A phenylalanine juts from a helix of the target, the lactose-specific EIIA component of the Bacillota PTS system, in a greasy patch bordered by charged and polar side chains. Facing it is a 76-residue helical minibinder.

Target: MTKDEITMLGFEIVAYAGEARSKLIEALEAAKKGDYDKAETLCQSANQSILEAHKAQTSLLQEEATGSDIAFSVTLMHGQDHLMTTLLLQDMMKHLIELYKRG

Starting binder: ETLLERAARAAEKDPDRAVAVLYREARRKERSGDLREALEESLVVAQDLERRSTDPDERRFFRSVIAFLRRMLARN

Computed backbone of the complex, before any changes:
Amino acid sequence: MTKDEITMLGFEIVAYAGEARSKLIEALEAAKKGDYDKAETLCQSANQSILEAHKAQTSLLQEEATGSDIAFSVTLMHGQDHLMTTLLLQDMMKHLIELYKRG
Amino acid sequence: ETLLERAARAAEKDPDRAVAVLYREARRKERSGDLREALEESLVVAQDLERRSTDPDERRFFRSVIAFLRRMLARN
């Protein structure tokens, strides 16, 4: 994998994890207003962004495992932190939306 | 419409959306072989967004984006 390809995978993780988080927060706002169809659409869109970010992270980890010197561990850690918090929010979404529906 | 104008509009909704705009442009220019130029442009735009912002939390966020882009440029 070239330096440019590795660079873009790191950028992709940060961008898509952030976009997914933003969409999940927007979904919660929609659910708060009672627009559950919009909330579901936003969750599904966020899930696609998360899938792409996770695939990029897996590719970087595989590249590191092959013995490649990936001297951007700070960038990978930053992107990984962003993705992990977004994954937690994704896991909570069903429960949070159900609370709004009861409410 | 310039990259700055697109990113600024996205940032009005959420600063994270501006980063996605920057990524999509960088990926487009990567396909044409201009990745370093795209990253440098993203850095200039992030710096401009930080300077425009009146929200301390948003400015801190864009400073972290700036630091991230600088690290990526230093790698290459």
């Amino acid at each position: 994998m070239t330096k440019d390809e590795i660079t873009m995978l790191g950028f992709e993780i940060v961008a898509y994890a952030g976009e997914a988080r933003s969409k999940l927060i927007e979904a919660l706002e929609a659910a708060k207003k009672g627009d559950y169809d919009k909330a579901e659409t936003l969750c599904q869109s966020a899930n696609q962004s998360i899938l792409e970010a996770h695939k990029a992270q897996t590719s970087l980890l595989q590249e590191e495992a092959t013995g490649s010197d990936i001297a951007f561990s700070v960038t990978l850690m930053h992107g990984q932190d962003h993705l992990m918090t977004t994954l937690l929010l994704q896991d909570m979404m069903k429960h949070l939306i159900e609370l709004y529906k009861r409410g | 419409e310039t990259l700055l104008e697109r990113a600024a509009r996205a940032a009005e909704k959420d600063p994270d959306r501006a980063v996605a705009v920057l990524y999509r442009e960088a990926r487009r220019k990567e396909r044409s072989g201009d990745l370093r130029e795209a990253l440098e442009e993203s850095l200039v735009v992030a710096q401009d967004l930080e300077r425009r912002s009146t929200d301390p939390d948003e400015r801190r966020f864009f400073r972290s984006v700036i630091a991230f882009l600088r690290r990526m440029l230093a790698r290459n």

That phenylalanine is target F11. All structures here are computed, and each change in binding is a model's judgement of the interface, not a measurement. Swaps are always in the binder and are made on the parent, the best design so far.

Q: Are R27P and M72L together favourable or unfavourable for predicted binding?

A: Strongly unfavourable. In the parent, R27 rests on target M8, and M72 on target T7 and F11. The new design cannot be placed reliably. Proline probably disrupts helix 2, though its effect cannot be separated from the leucine's.

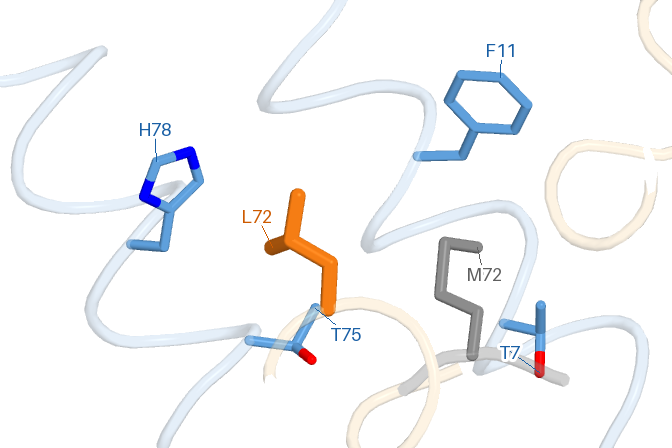
M72L near target T7, F11, T75 and H78, with the old side chain gray, the new one orange and target residues blue. These views use one predicted model apiece and draw its polar contacts as dashes; the text follows the consensus of the predictions, so the two can differ.

Q: Do R24Q and M72I tend to improve or spoil modelled binding?

A: They spoil it badly, and no dependable binding arrangement emerges. Neutral glutamine cannot keep R24's salt bridge to target E19, and branched isoleucine may fit target T7 and F11 less well than flexible methionine.

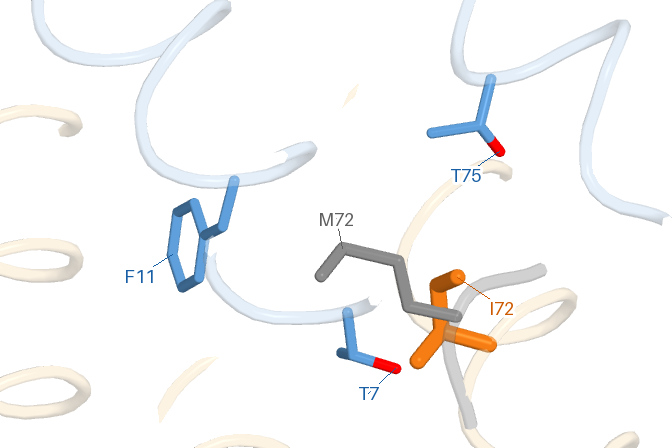
M72I beside target T7, F11 and T75.

Q: Are Y23R, F68Y and R75K tolerated without loss of predicted affinity?

A: No, much of it is lost. The parent's Y23 lies across target M8, F11, E12, A15 and Y16, its F68 meets target F11, V14 and T75, and its R75 meets target F72. Adding a charge and a hydroxyl around the greasy patch may be why the model cannot settle on a placement.

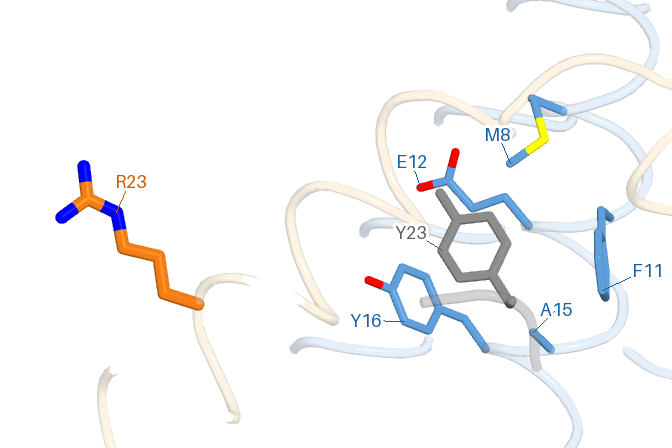
Y23R among target M8, F11, E12, A15 and Y16.

Q: Do E30A, L39H and L69H count for or against computed binding?

A: Heavily against, with the binder's position left uncertain. Both leucines touch target F11 in the parent, and the more polar histidine is probably a poor partner for that ring. Alanine also removes most of the side chain with which E30 reaches target M8.

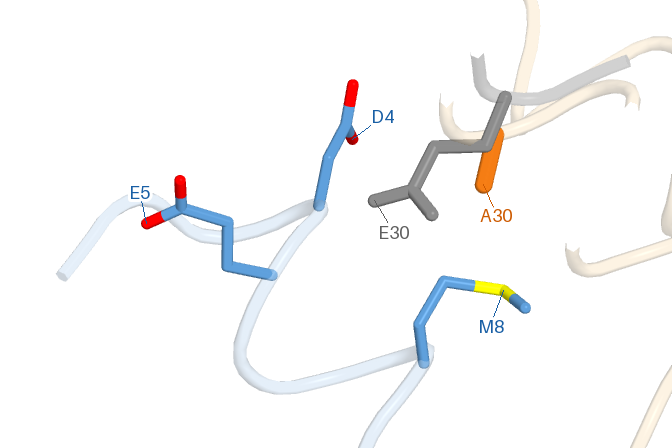
E30A near target D4, E5 and M8.

Q: Would R17V, L35H and R71H be expected to help or harm binding?

A: The expected harm is large, and no trustworthy complex results. Valine cannot reproduce R17's hydrogen bond to target S22 or its salt bridge to target E26. Replacing L35, which leans on target D4 and M8, may add to the cost, whereas R71 only grazes target V74 and T75.

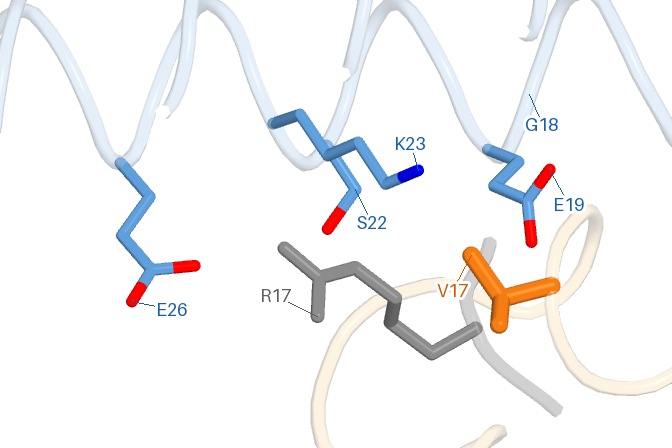
R17V with target G18, E19, S22, K23 and E26.

Q: Does predicted affinity survive D14Q, R27Q and E30D?

A: No, it falls steeply. In the parent, D14 hydrogen-bonds to target S22, while R27 and E30 lie against target M8. Shorter side chains may cover that methionine less well, but the modelled complex is too uncertain to tell.

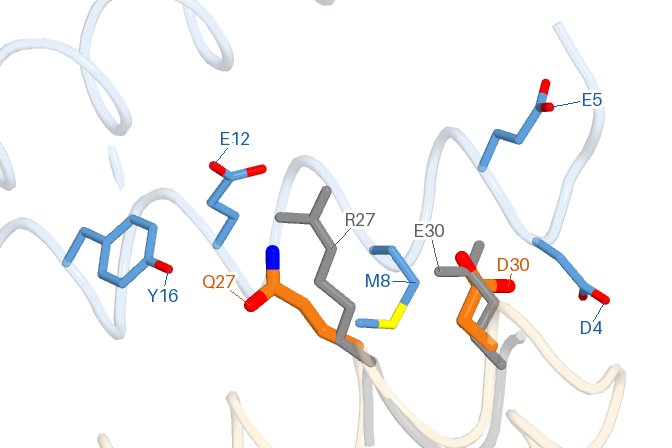
E30D and R27Q near target D4, E5, M8, E12 and Y16.

Q: Is D16E with D48S favourable or unfavourable for modelled binding?

A: Favourable, and this design replaces the start as parent. D16 simply touches target G18. E16 keeps that contact, forms a salt bridge with target R21 and hydrogen-bonds to target H82. Binder Y23 also gains a hydrogen bond to target E12. Position 48 has no lasting contact either way, so glutamate's extra reach is the likelier explanation.

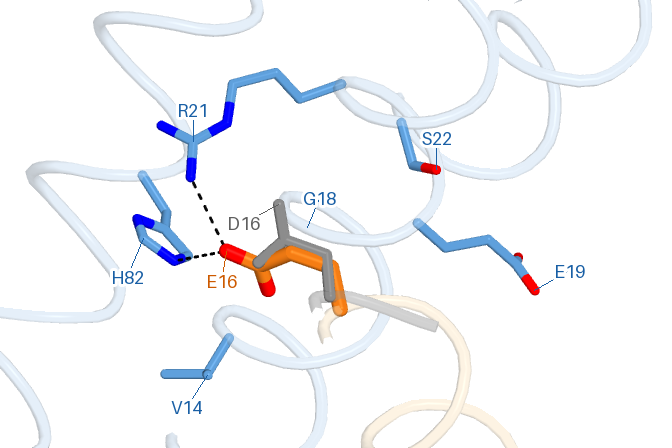
D16E with target G18, R21, S22 and H82.

Q: Do D14S, E16D and Y23M tend to improve or spoil predicted binding?

A: They tend to spoil it. S14 still hydrogen-bonds to target S22, but the shorter D16 loses target R21 and H82. M23 keeps target F11, E12 and Y16 while giving up M8, A15 and tyrosine's hydrogen bond. New contacts from binder A20 and R24 to target Y16 apparently do not compensate.

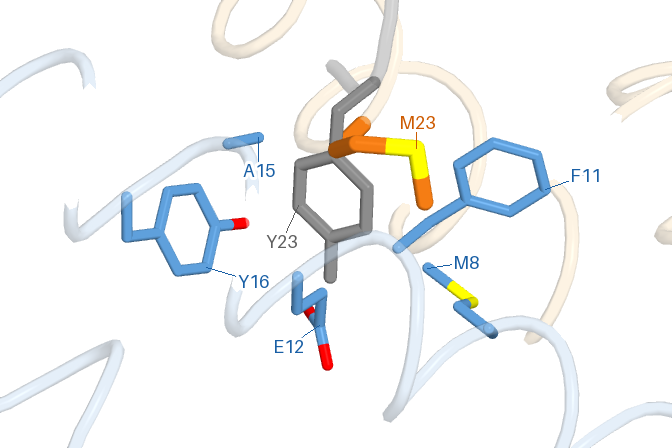
Y23M against target M8, F11, E12, A15 and Y16.

Q: Can the parent take E16I, M72Y and N76L without losing computed affinity?

A: No, it drops. I16 retains target G18, but a hydrocarbon cannot make glutamate's polar links to target R21 and H82. That loss plausibly outweighs Y72's new hydrogen bonds to the backbone of target T7 and F11. Position 76 only brushes target D4 in either form.

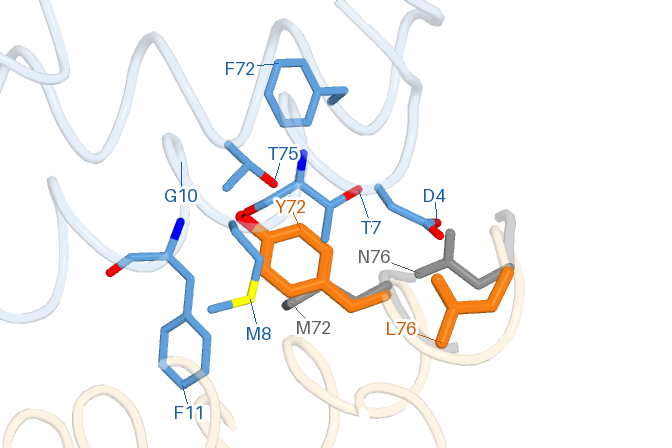
M72Y and N76L near target D4, T7, M8 and F11.

Q: Are D14P, L35F and L69K good or bad for predicted binding?

A: Very bad, leaving no credible placement. Lysine puts a charge where L69 meets target F11, proline cannot make D14's hydrogen bond to target S22, and phenylalanine adds bulk where L35 meets target M8. Any of these could be responsible.

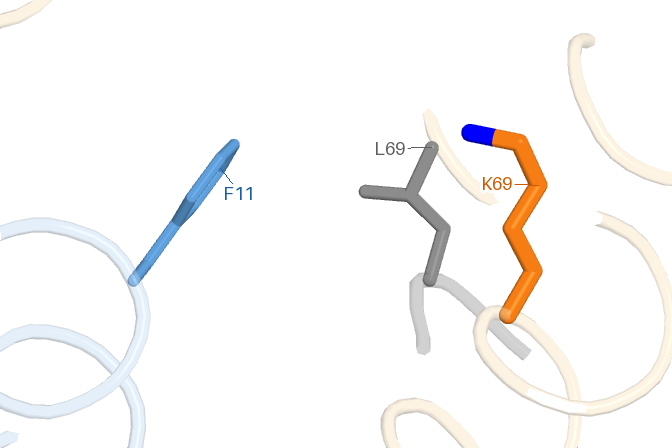
L69K beside target F11.

Q: Should K13R, R71Y and R75M strengthen or weaken modelled binding?

A: They weaken it. K13's salt bridge to target E26 disappears, although arginine keeps the charge. Y71 gains a hydrogen bond to the backbone of target V74, M75's backbone bonds to target K3, and binder F68 reaches target H78. The lost bridge may matter more than these additions.

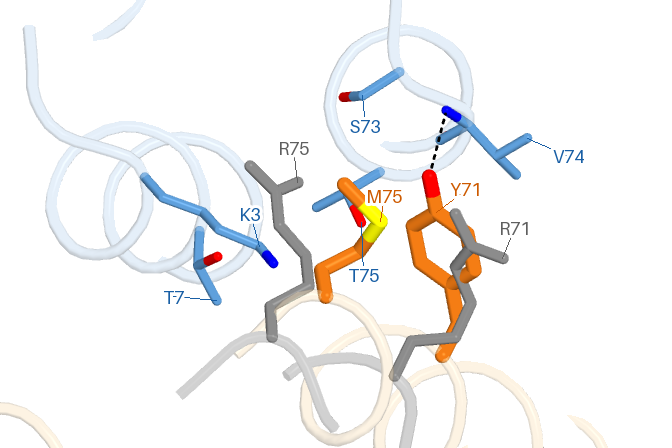
R71Y and R75M with target K3, T7, S73, V74 and T75.

Q: Are D14S, Y23M and D34K tolerated without loss of predicted affinity?

A: Yes, it even improves, making this the parent. S14 now just skims target S22, M23 covers target F11, E12 and Y16, and position 34 still has no steady contact. The binder shifts, bringing E16 onto target A15 and R17 onto target E19 and the S22 backbone. Meanwhile L35, L69 and M72 lose target M8, F11 and T7, respectively.

D14S and Y23M fare worse on the same parent when E16D accompanies them in place of D34K. This suggests that glutamate at 16 matters, although K34 may contribute too.

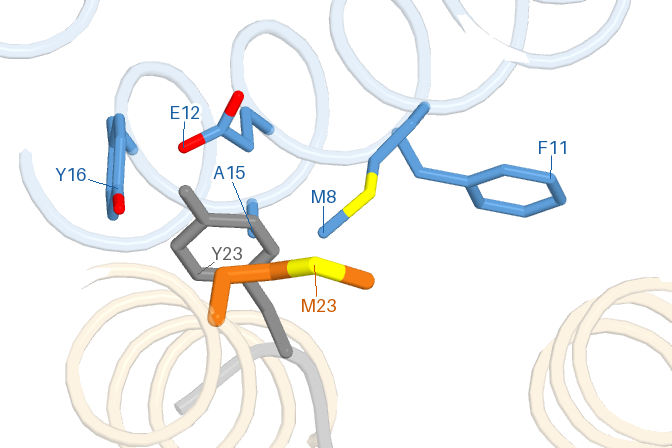
Y23M with target M8, F11, E12, A15 and Y16.

Q: Is S14L with R17K favourable or unfavourable for computed binding?

A: Sharply unfavourable, with no reliable fit. The parent's R17 lies along target E19, S22 and K23, hydrogen-bonding to the serine and pairing with target E26. Lysine has the charge but probably cannot sustain this network without arginine's broad, forked tip. L14 also brings a greasy group to a polar edge.

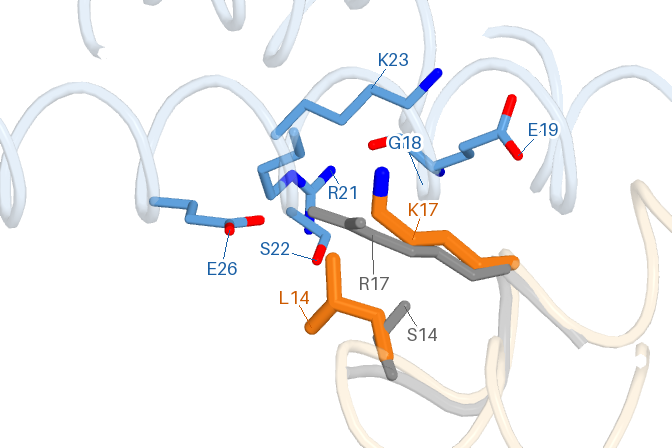
R17K and S14L near target E19, S22, K23 and E26.

Q: Do K13R and F61Y tend to raise or lower predicted affinity?

A: They lower it greatly. R13 again fails to hold target E26, and Y61 trades phenylalanine's contact with target V14 for a glancing one with F11. Binder E16 also loses target G18, and R17 loses target K23 and the S22 backbone. A loosening of this polar region may explain the fall.

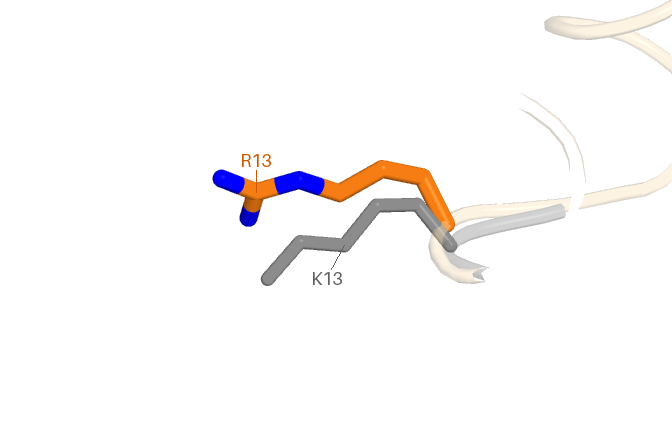
K13R, with no target residue near enough to be drawn.

Q: Does modelled affinity hold up under A26I, Q47E and F61L?

A: Yes, it rises, and all three pass into the parent. A26 scarcely reaches target M8, whereas the larger isoleucine nestles against it. L61 largely lets go of target V14, and position 47 makes no stable contact. Better hydrophobic packing at 26 is the likeliest cause, though it is not tested alone.

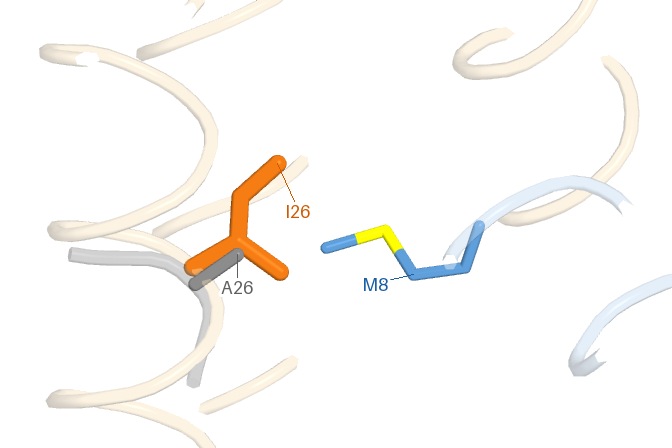
A26I beside target M8.

Q: Do R24N, R27Q and S64R work for or against predicted binding?

A: Strongly against. The parent's R24 forms salt bridges with target E19 and E52, its R27 pairs with target E12, and its S64 touches target F11. The new design sits differently, with N24 grazing target H78, Q27 hydrogen-bonding to target H78 and H82, and R64 on target M8. Lost charge pairs and crowding at target F11 could both drive the move.

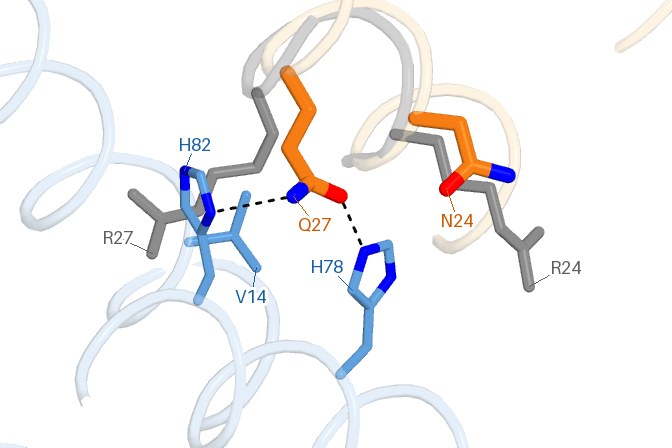
R27Q and R24N with target V14, H78 and H82.

The best design overall carries D14S, D16E, Y23M, A26I, D34K, Q47E, D48S and F61L. Its interface is modelled with confidence, and its predicted binding is far better than the start's.

Final binder: ETLLERAARAAEKSPERAVAVLMREIRRKERSGKLREALEESLVVAESLERRSTDPDERRLFRSVIAFLRRMLARN

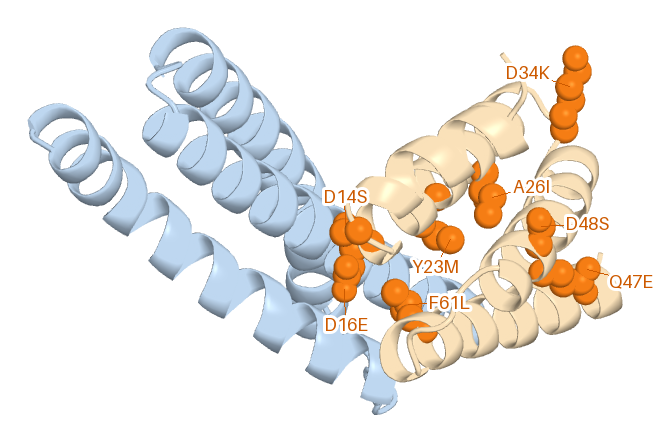
The final complex, with the target pale blue, the binder pale orange and side chains that differ from the start as orange spheres.

Against this target, the predictions favour a binder whose helix 2 spans both the polar and the greasy parts of the site. On the polar side, they favour lysine at 13 for target E26, glutamate at 16 reaching target H82, and arginine at 17 for target S22 and E26. Arginine at 24 pairs with target E19 and E52, and arginine at 27 with target E12.

On the greasy side, they favour M23 and I26 around target M8, with compact V19 and A20 over target A15. Helix 4 surrounds target F11 with S64, V65 and F68, and meets target D4 with M72 and R75.

Because every design combines swaps, the cautions are inferences. The predictions disfavour proline within helix 2, new charges or histidines around target F11, shortening E16, and neutralising the arginines of helix 2. Even exchanging lysine and arginine at 13 or 17 appears only in designs predicted to bind worse, so reach and shape seem to matter alongside charge.